Sequence Changes in a Nanobody Against a Nocardia Protein

The target is a putative Xre family DNA-binding protein from Nocardia asteroides.

Target sequence: MAEHSSMDDLRRERRSRPDFDAAEYEAGRAEAILAIELAQAIRELRLELGLTQTQLAERAGLRQPEISRLESGGGTPTIGMLERLAHALEVRFVARFEKFDAA

Starting nanobody, numbered sequentially along the chain: QVQLQESGGGLVQAGGSLRVSCAASGRTSSLKVTAWFRQAPGKEREFLAAMLLGIIEVYGDSVRGRFTISRDYAKNSVDLQLDGLRPEDTAVYYCAAGTGLPGPSKVEGYDYWGQGTQVTVSS

Predicted starting complex, target first:
């Protein structure tokens, strides 16, 4: 963990301010990382099936711009959207709650 | 920096079940995917199933409906439940893991491999 004028420096400077909410900051960062990783997984699963974004959208009952935005990490999918995508990608989406310190 | 160890293989009669487990040790927090493959004598490694990000289960066509991948949090392992076994399921079963998210069926996309566990299904 690291300190001024890189991203690490900016993050440390922000965390030292009196009004900084560390829990809110970390939750926002974790959400962004998960969105990017999920986007990458969806893209790779689509490519494994040999589908275009339009073909995946048709299977999932979505529009191609929705797939494009999701695969770029720009959207927040609903649970229903994830279920439709899982069916279209021939996978299962399984949500679990676990303690940190996994692995 | 990651070591994978398979266990749970053995001899079973056709129609039976086995559970194979993949335990990971070392710097496992960077792993994003764990997968199971198998290799029968004289054949290429065949993709069976993968767990992506701990939340996405992917299955190969030949085993869909018969095999189930799951995470065992108590053992910190990724397991494959093998049901409805047939003699043609006889193979060495391999665990693989990666720090990236490759296409899950692509053998080349996995950074770490276990030594395998033999599953033998008699008629």
């Amino acid at each position: 963990m690291a300190e001024h004028s890189s991203m690490d420096d900016l993050r440390r400077e922000r965390r030292s301010r009196p009004d900084f909410d560390a829990a809110e900051y970390e939750a926002g960062r974790a959400e962004a990382i998960l969105a990017i990783e999920l986007a990458q997984a969806i893209r790779e699963l689509r490519l494994e099936l040999g589908l275009t974004q339009t073909q995946l959208a048709e299977r999932a009952g979505l529009r191609q711009p929705e797939i494009s935005r999701l695969e770029s990490g720009g959207g927040t999918p609903t649970i229903g959207m994830l279920e439709r995508l899982a069916h279209a990608l021939e996978v299962r989406f399984v949500a679990r709650f676990e303690k940190f310190d996994a692995a | 920096q990651v070591q994978l160890q398979e266990s749970g293989g053995g001899l079973v009669q056709a129609g039976g079940s086995l559970r194979v487990s993949c335990a990971a040790s070392g710097r496992t927090s960077s792993l994003k995917v764990t997968a199971w493959f198998r290799q029968a004598p004289g054949k290429e490694r065949e993709f069976l199933a993968a767990m992506l990000l701990g939340i996405i289960e992917v299955y190969g066509d030949s085993v869909r409906g018969r095999f189930t991948i799951s995470r065992d949090y108590a053992k910190n392992s990724v397991d494959l439940q093998l049901d409805g076994l047939r003699p043609e399921d006889t193979a060495v079963y391999y665990c693989a893991a990666g720090t990236g998210l490759p296409g899950p069926s692509k053998v080349e996309g996995y950074d770490y491999w276990g030594q395998g566990t033999q599953v033998t299904v008699s008629s």

All structures and binding effects here are computed predictions, not measurements.

Design 1. Pro102Lys changes a CDR3 residue that only grazes target Glu44. Against the starting sequence, the variant is predicted to bind tighter and becomes the parent sequence. Lys102 packs against Glu44, plausibly because a long, positive side chain suits this acidic helix. Elsewhere, binder Arg64 gains a hydrogen bond to the backbone of target Glu90, while binder Pro104 loses contact with target Leu45.

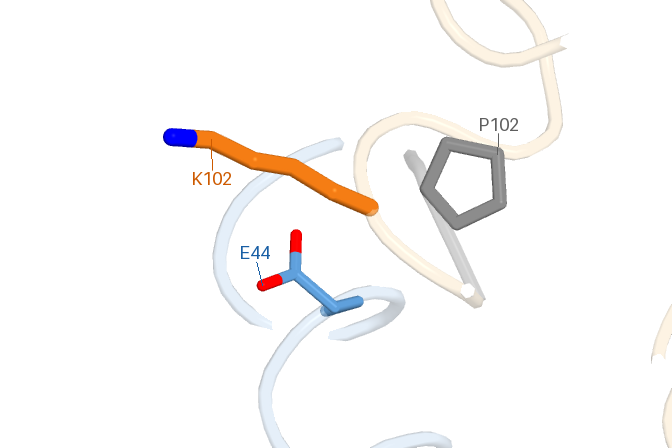
Pro102Lys beside target Glu44, with the old side chain gray, the new one orange and target residues blue. The close-ups each come from a single predicted structure, whose polar contacts are dashed; the discussion ignores those that don't recur across predictions.

Design 2. Leu53Ala, Gly103Lys and Pro104Ile come together. In CDR2, Leu53 packs against target Glu37; in CDR3, the Gly103 backbone hydrogen-bonds to target Glu44, and Pro104 rests on target Glu48. This binder is predicted to hold the target far more loosely, so the parent sequence stays. No reliable pose emerges. Lost packing or a reshaped glycine-proline segment could be responsible.

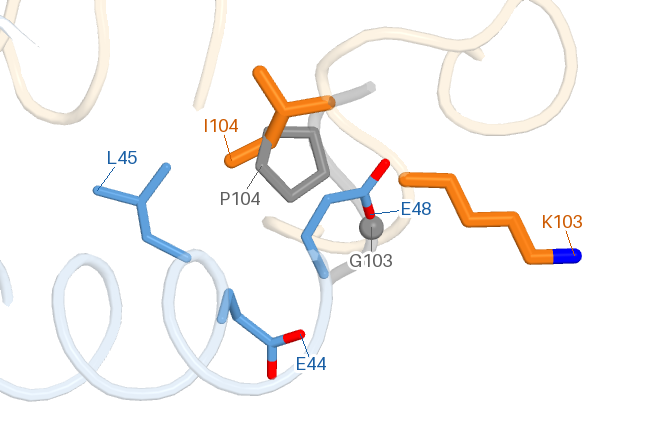
Pro104Ile and Gly103Lys with target Glu44, Leu45 and Glu48.

Design 3. Gly98Lys, Thr99Val and Leu101Phe all alter CDR3, where of the three only Leu101 steadily touches the target, at Gln40 and Ala41. The predicted change in binding is an increase, and all three substitutions are carried forward. Phe101 additionally reaches target Glu37 and Glu44, while Lys98 and Val99 make no lasting contact. They might act through loop shape or charge, so the ring cannot be given the credit.

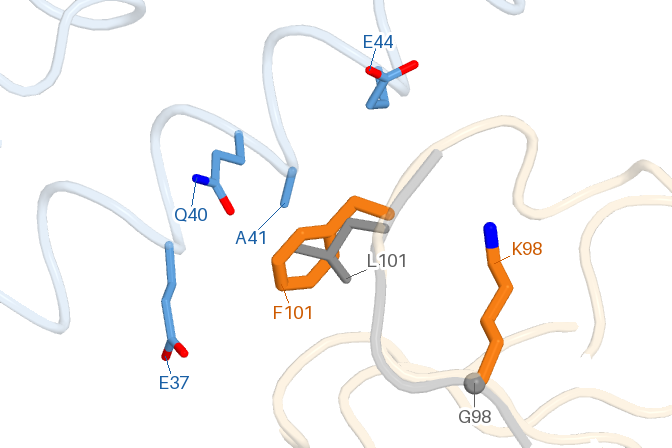
Leu101Phe and Gly98Lys with target Glu37, Gln40, Ala41 and Glu44.

Design 4. Leu52Met, Phe101Leu and Ser105Gly affect three contacts with one target helix. Leu52 lies against Leu45, Phe101 spans Glu37, Gln40, Ala41 and Glu44, and Ser105 hydrogen-bonds to Glu48 through both backbone and side chain. Predicted affinity is greatly diminished, and the parent sequence stands. Met52 adds target Ala41, Leu101 keeps only Gln40 and Ala41, and Gly105 lets go of the target. The missing serine hydrogen bonds are a plausible cause, though untested alone.

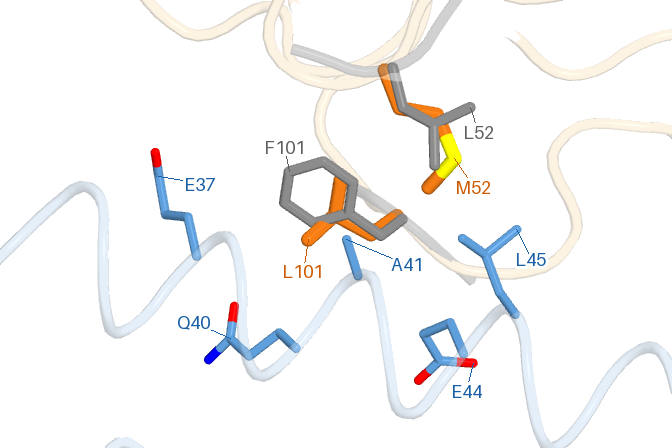
Phe101Leu and Leu52Met with target Glu37, Gln40, Ala41, Glu44 and Leu45.

Design 5. Lys32Arg alters the CDR1 salt bridge partner of target Glu37, Lys102Phe replaces the lysine on target Glu44, and Ser105Gly changes the serine bonded to target Glu48. Compared with the parent sequence, computed binding is far worse, and the variant is dropped. Its placement is uncertain. Arginine keeps the charge, but the other substitutions remove a positive group and a hydroxyl facing glutamates, which may explain the loss.

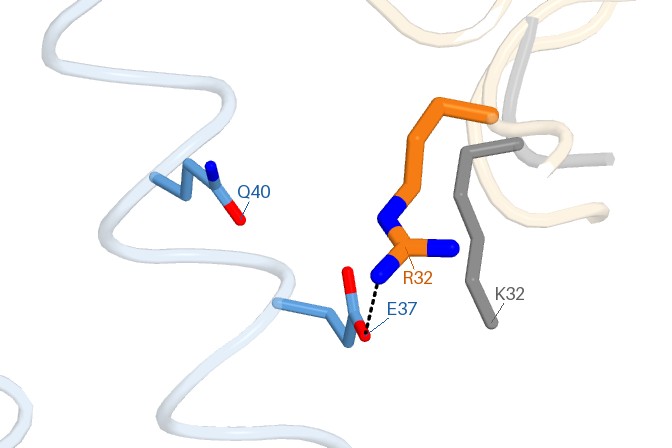
Lys32Arg with target Glu37 and Gln40.

Design 6. Gly103Val changes a single residue, now only brushing target Glu44 and Glu48. After this substitution, the binder is expected to show a large loss in affinity, so glycine stays. The variant has no dependable pose. A branched side chain may crowd the helix or forbid a backbone turn that glycine allows. A residue with little contact can still matter greatly.

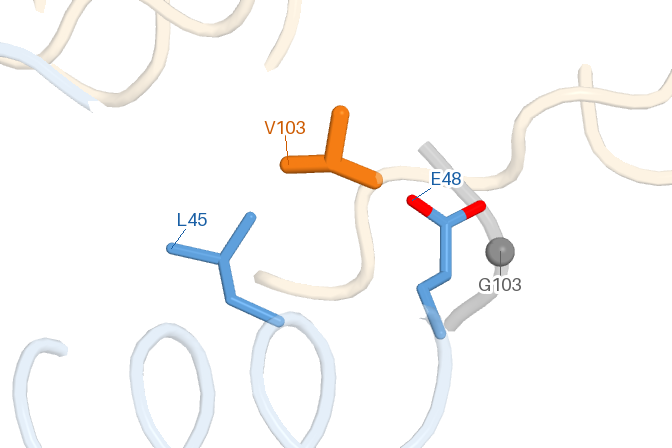
Gly103Val laid onto the parent sequence's pose, with target Leu45 and Glu48.

Design 7. Ile55Val, Phe101His and Lys106His are combined. Ile55 shares a backbone hydrogen bond with target Val94, Phe101 covers the helix around target Ala41, and Lys106 lightly touches target Glu48. Against the parent sequence, this variant is predicted to bind far more weakly and is set aside. No trustworthy complex is modelled. Reduced hydrophobicity at 55 and 101, or lost charge at 106, could contribute.

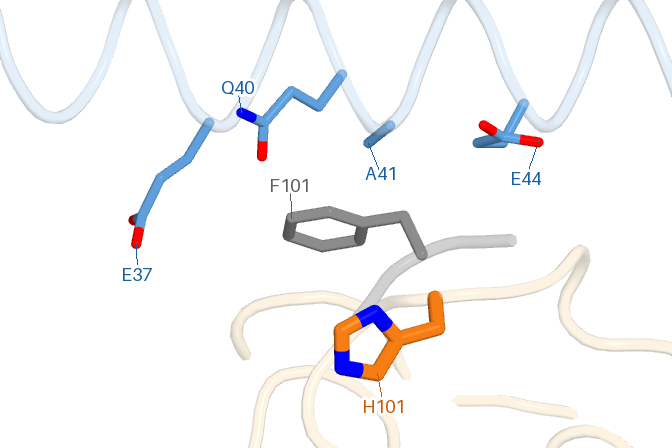
Phe101His laid onto the parent sequence's pose, with target Glu37, Gln40, Ala41 and Glu44.

Design 8. Val33Ile changes a CDR1 residue with no steady target contact, and Val58Lys a CDR2 residue resting on target Val91. This binder is predicted to hold the target more tightly and becomes the parent sequence. Lys58 keeps the Val91 contact, packs against target Leu45 and forms a salt bridge with target Glu48. Lysine's hydrocarbon stem and charged tip seem to suit this mixed surface, although Ile33, still without contact, may help indirectly.

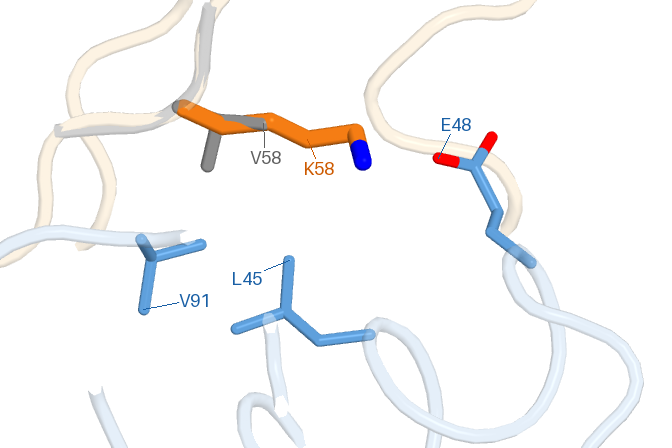
Val58Lys with target Leu45, Glu48 and Val91.

Design 9. Pro104Tyr replaces the proline lying on target Glu48. The predicted change in binding is a decrease, so proline is retained. Tyr104 touches more of the target, covering Glu44, Leu45 and Glu48. However, Glu48 loses its salt bridge with binder Lys58 and its hydrogen bond to the binder's Ser105 backbone, while Lys58 now bonds to the backbone of target Leu89. The extra packing apparently cannot repay the disruption.

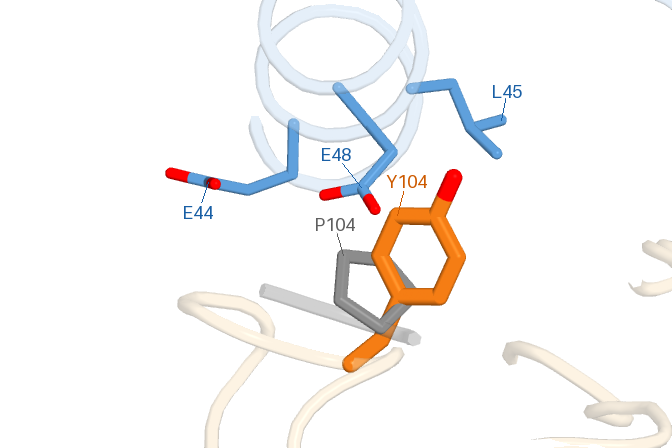
Pro104Tyr with target Glu44, Leu45 and Glu48.

Design 10. Ile55Phe changes a residue backbone-bonded to target Val94, and Ser105Lys changes the serine doubly bonded to target Glu48. Predicted affinity is diminished, and the parent sequence remains. Both backbone bonds survive, and Phe55 gains packing on target Leu34 and Leu38. Lys105 leans on Glu48 but forms no salt bridge to replace the hydroxyl's hydrogen bond. That loss may be the cost, though the phenylalanine could share responsibility.

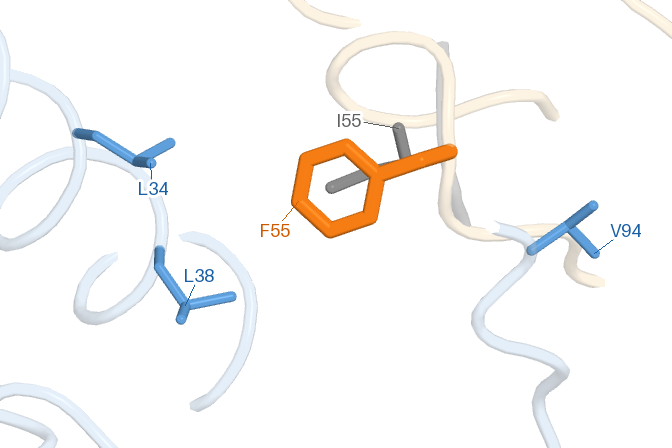
Ile55Phe with target Leu34, Leu38 and Val94.

Design 11. Leu52Arg, Leu53Ser and Pro104Phe replace residues that pack on target Leu45, Glu37 and Glu48, respectively. Compared with the parent sequence, computed binding is far worse, and none is kept. The pose is unresolved. Two hydrophobic side chains become polar, and another aromatic ring occupies position 104; any of these could upset the fit.

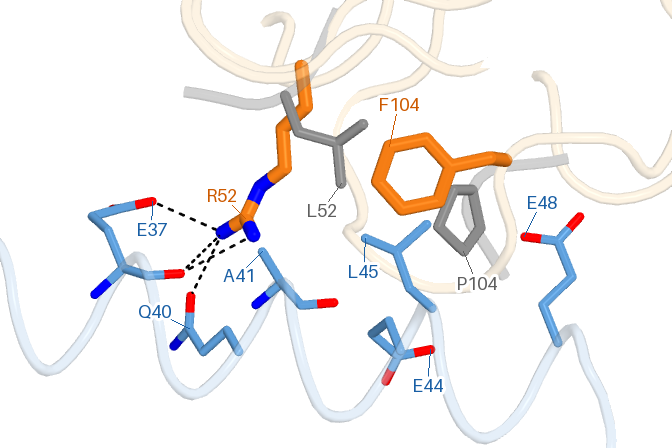
Leu52Arg and Pro104Phe along the target helix from Glu37 to Glu48.

Design 12. Leu53Ile and Ile55Leu exchange isomers at the contacts with target Glu37 and the target Val94 backbone. After these substitutions, the binder is expected to show roughly equal affinity, and the parent sequence is unchanged. Both contacts persist. Ile53 adds target Leu38, Leu55 adds target Phe93, and binder Ile56 reaches target Leu45. Preserving size and hydrophobicity seems sufficient here, with no evident return on the added contacts.

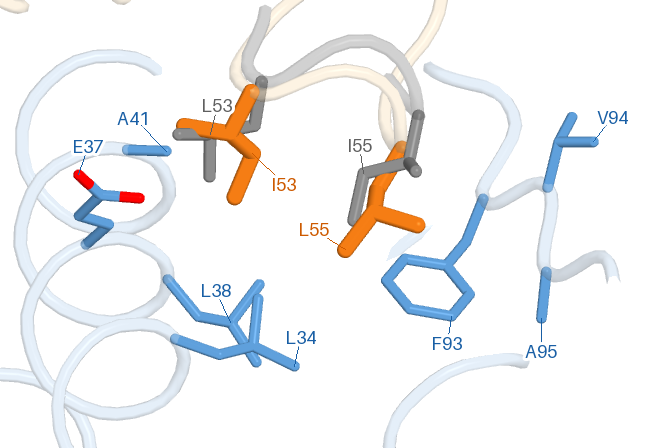
Ile55Leu and Leu53Ile with target residues including Glu37, Leu38, Phe93 and Val94.

Design 13. Glu57Trp replaces a CDR2 residue that packs on target Arg92 and Val94, holding Arg92 through a backbone hydrogen bond and a salt bridge. Against the parent sequence, the variant is predicted to bind more weakly, so glutamate stays. Trp57 preserves the packing and backbone bond but cannot form the salt bridge, and binder Lys58 slips off target Leu45. The negative charge is probably what this site rewards.

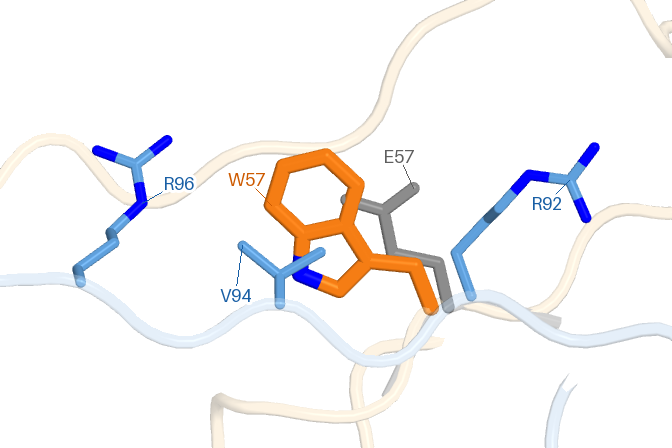
Glu57Trp with target Arg92, Val94 and Arg96.

Design 14. Leu52Lys, Leu53Arg and Tyr59His alter CDR2, where the leucines contact target Leu45 and Glu37 and the tyrosine grazes target Arg92. This binder is predicted to hold the target far more loosely and is discarded. No convincing pose is found. Even beside an acidic helix, positive charges may be poor replacements for hydrophobic packing, though His59 could also contribute.

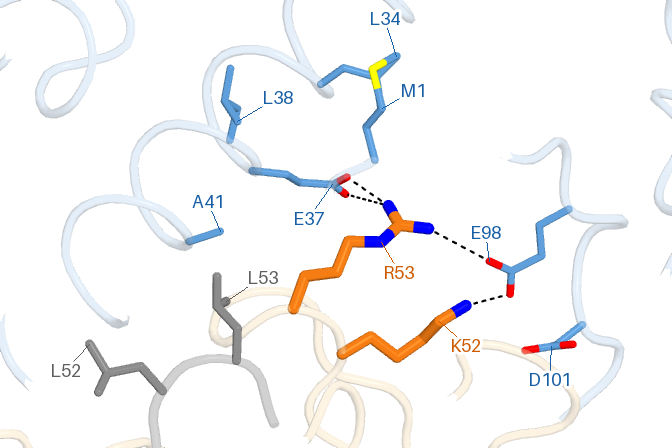
Leu53Arg and Leu52Lys with target residues including Leu34, Glu37, Leu38 and Ala41.

Design 15. Leu52Glu, Ile55Phe and Gly103Pro change the residue on target Leu45, the backbone partner of target Val94, and the glycine near target Glu44 and Glu48. The predicted change in binding is a large decrease, leaving the parent sequence in place. The complex cannot be modelled with confidence. A carboxylate facing leucine and a rigid proline replacing glycine are both plausible liabilities.

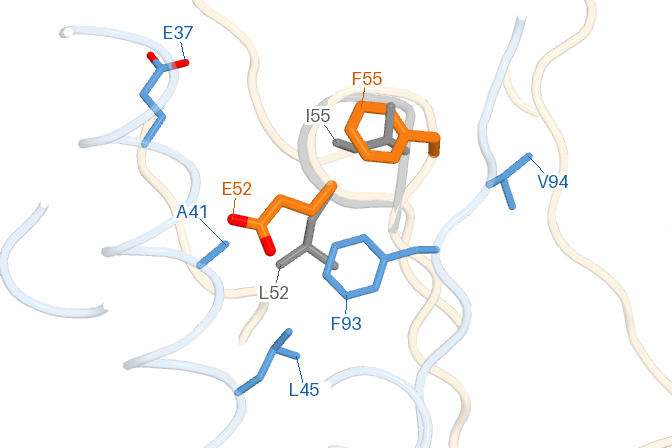
Ile55Phe and Leu52Glu laid onto the parent sequence's pose, with target Glu37, Ala41, Leu45, Phe93 and Val94.

Design 16. Phe101Leu, now alone, replaces the ring covering target Glu37, Gln40, Ala41 and Glu44. Predicted affinity is essentially retained, and the parent sequence keeps phenylalanine. Leu101 maintains all but the Glu44 contact, and binder Ile56 gains target Leu45. The ring thus appears dispensable, suggesting that the accompanying substitutions mattered more in designs 3 and 4.

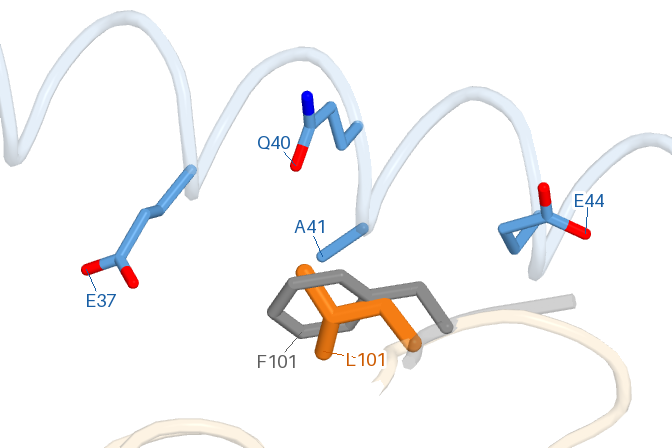
Phe101Leu with target Glu37, Gln40, Ala41 and Glu44.

The best overall is design 8, carrying Val33Ile, Val58Lys, Gly98Lys, Thr99Val, Leu101Phe and Pro102Lys. Its interface is modelled confidently, and it is predicted to bind far better than the starting nanobody.

Final sequence: QVQLQESGGGLVQAGGSLRVSCAASGRTSSLKITAWFRQAPGKEREFLAAMLLGIIEKYGDSVRGRFTISRDYAKNSVDLQLDGLRPEDTAVYYCAAKVGFKGPSKVEGYDYWGQGTQVTVSS

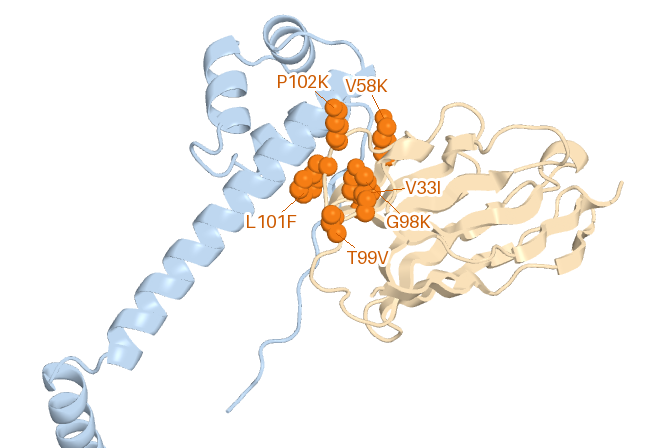
The final complex, with the target pale blue, the binder pale orange and side chains differing from the start as orange spheres.

The predictions favor a binder that grips both the target's acidic helix and its neighboring strand. Along the helix, they favor lysines at binder positions 32, 102 and 58, facing target Glu37, Glu44 and Glu48, with Ser105 also hydrogen-bonding to Glu48. Hydrophobic side chains supply the packing: leucine at 52 against target Leu45, leucine or isoleucine at 53, and phenylalanine or leucine at 101 over target Gln40 and Ala41.

Along the strand, they favor backbone hydrogen bonds from binder residues 55 and 57 to target Val94 and Arg92. Position 55 takes isoleucine or leucine, Ile56 packs on target Val91 and Phe93, and position 57 prefers glutamate to pair with Arg92.

The predictions argue against replacing binder Gly103 or putting an aromatic ring in place of Pro104. They also disfavor polar or charged residues at 52 and 53 and removal of the Ser105 hydroxyl, though that evidence comes only from combined substitutions. Added packing is not favored when it costs an existing salt bridge or hydrogen bond.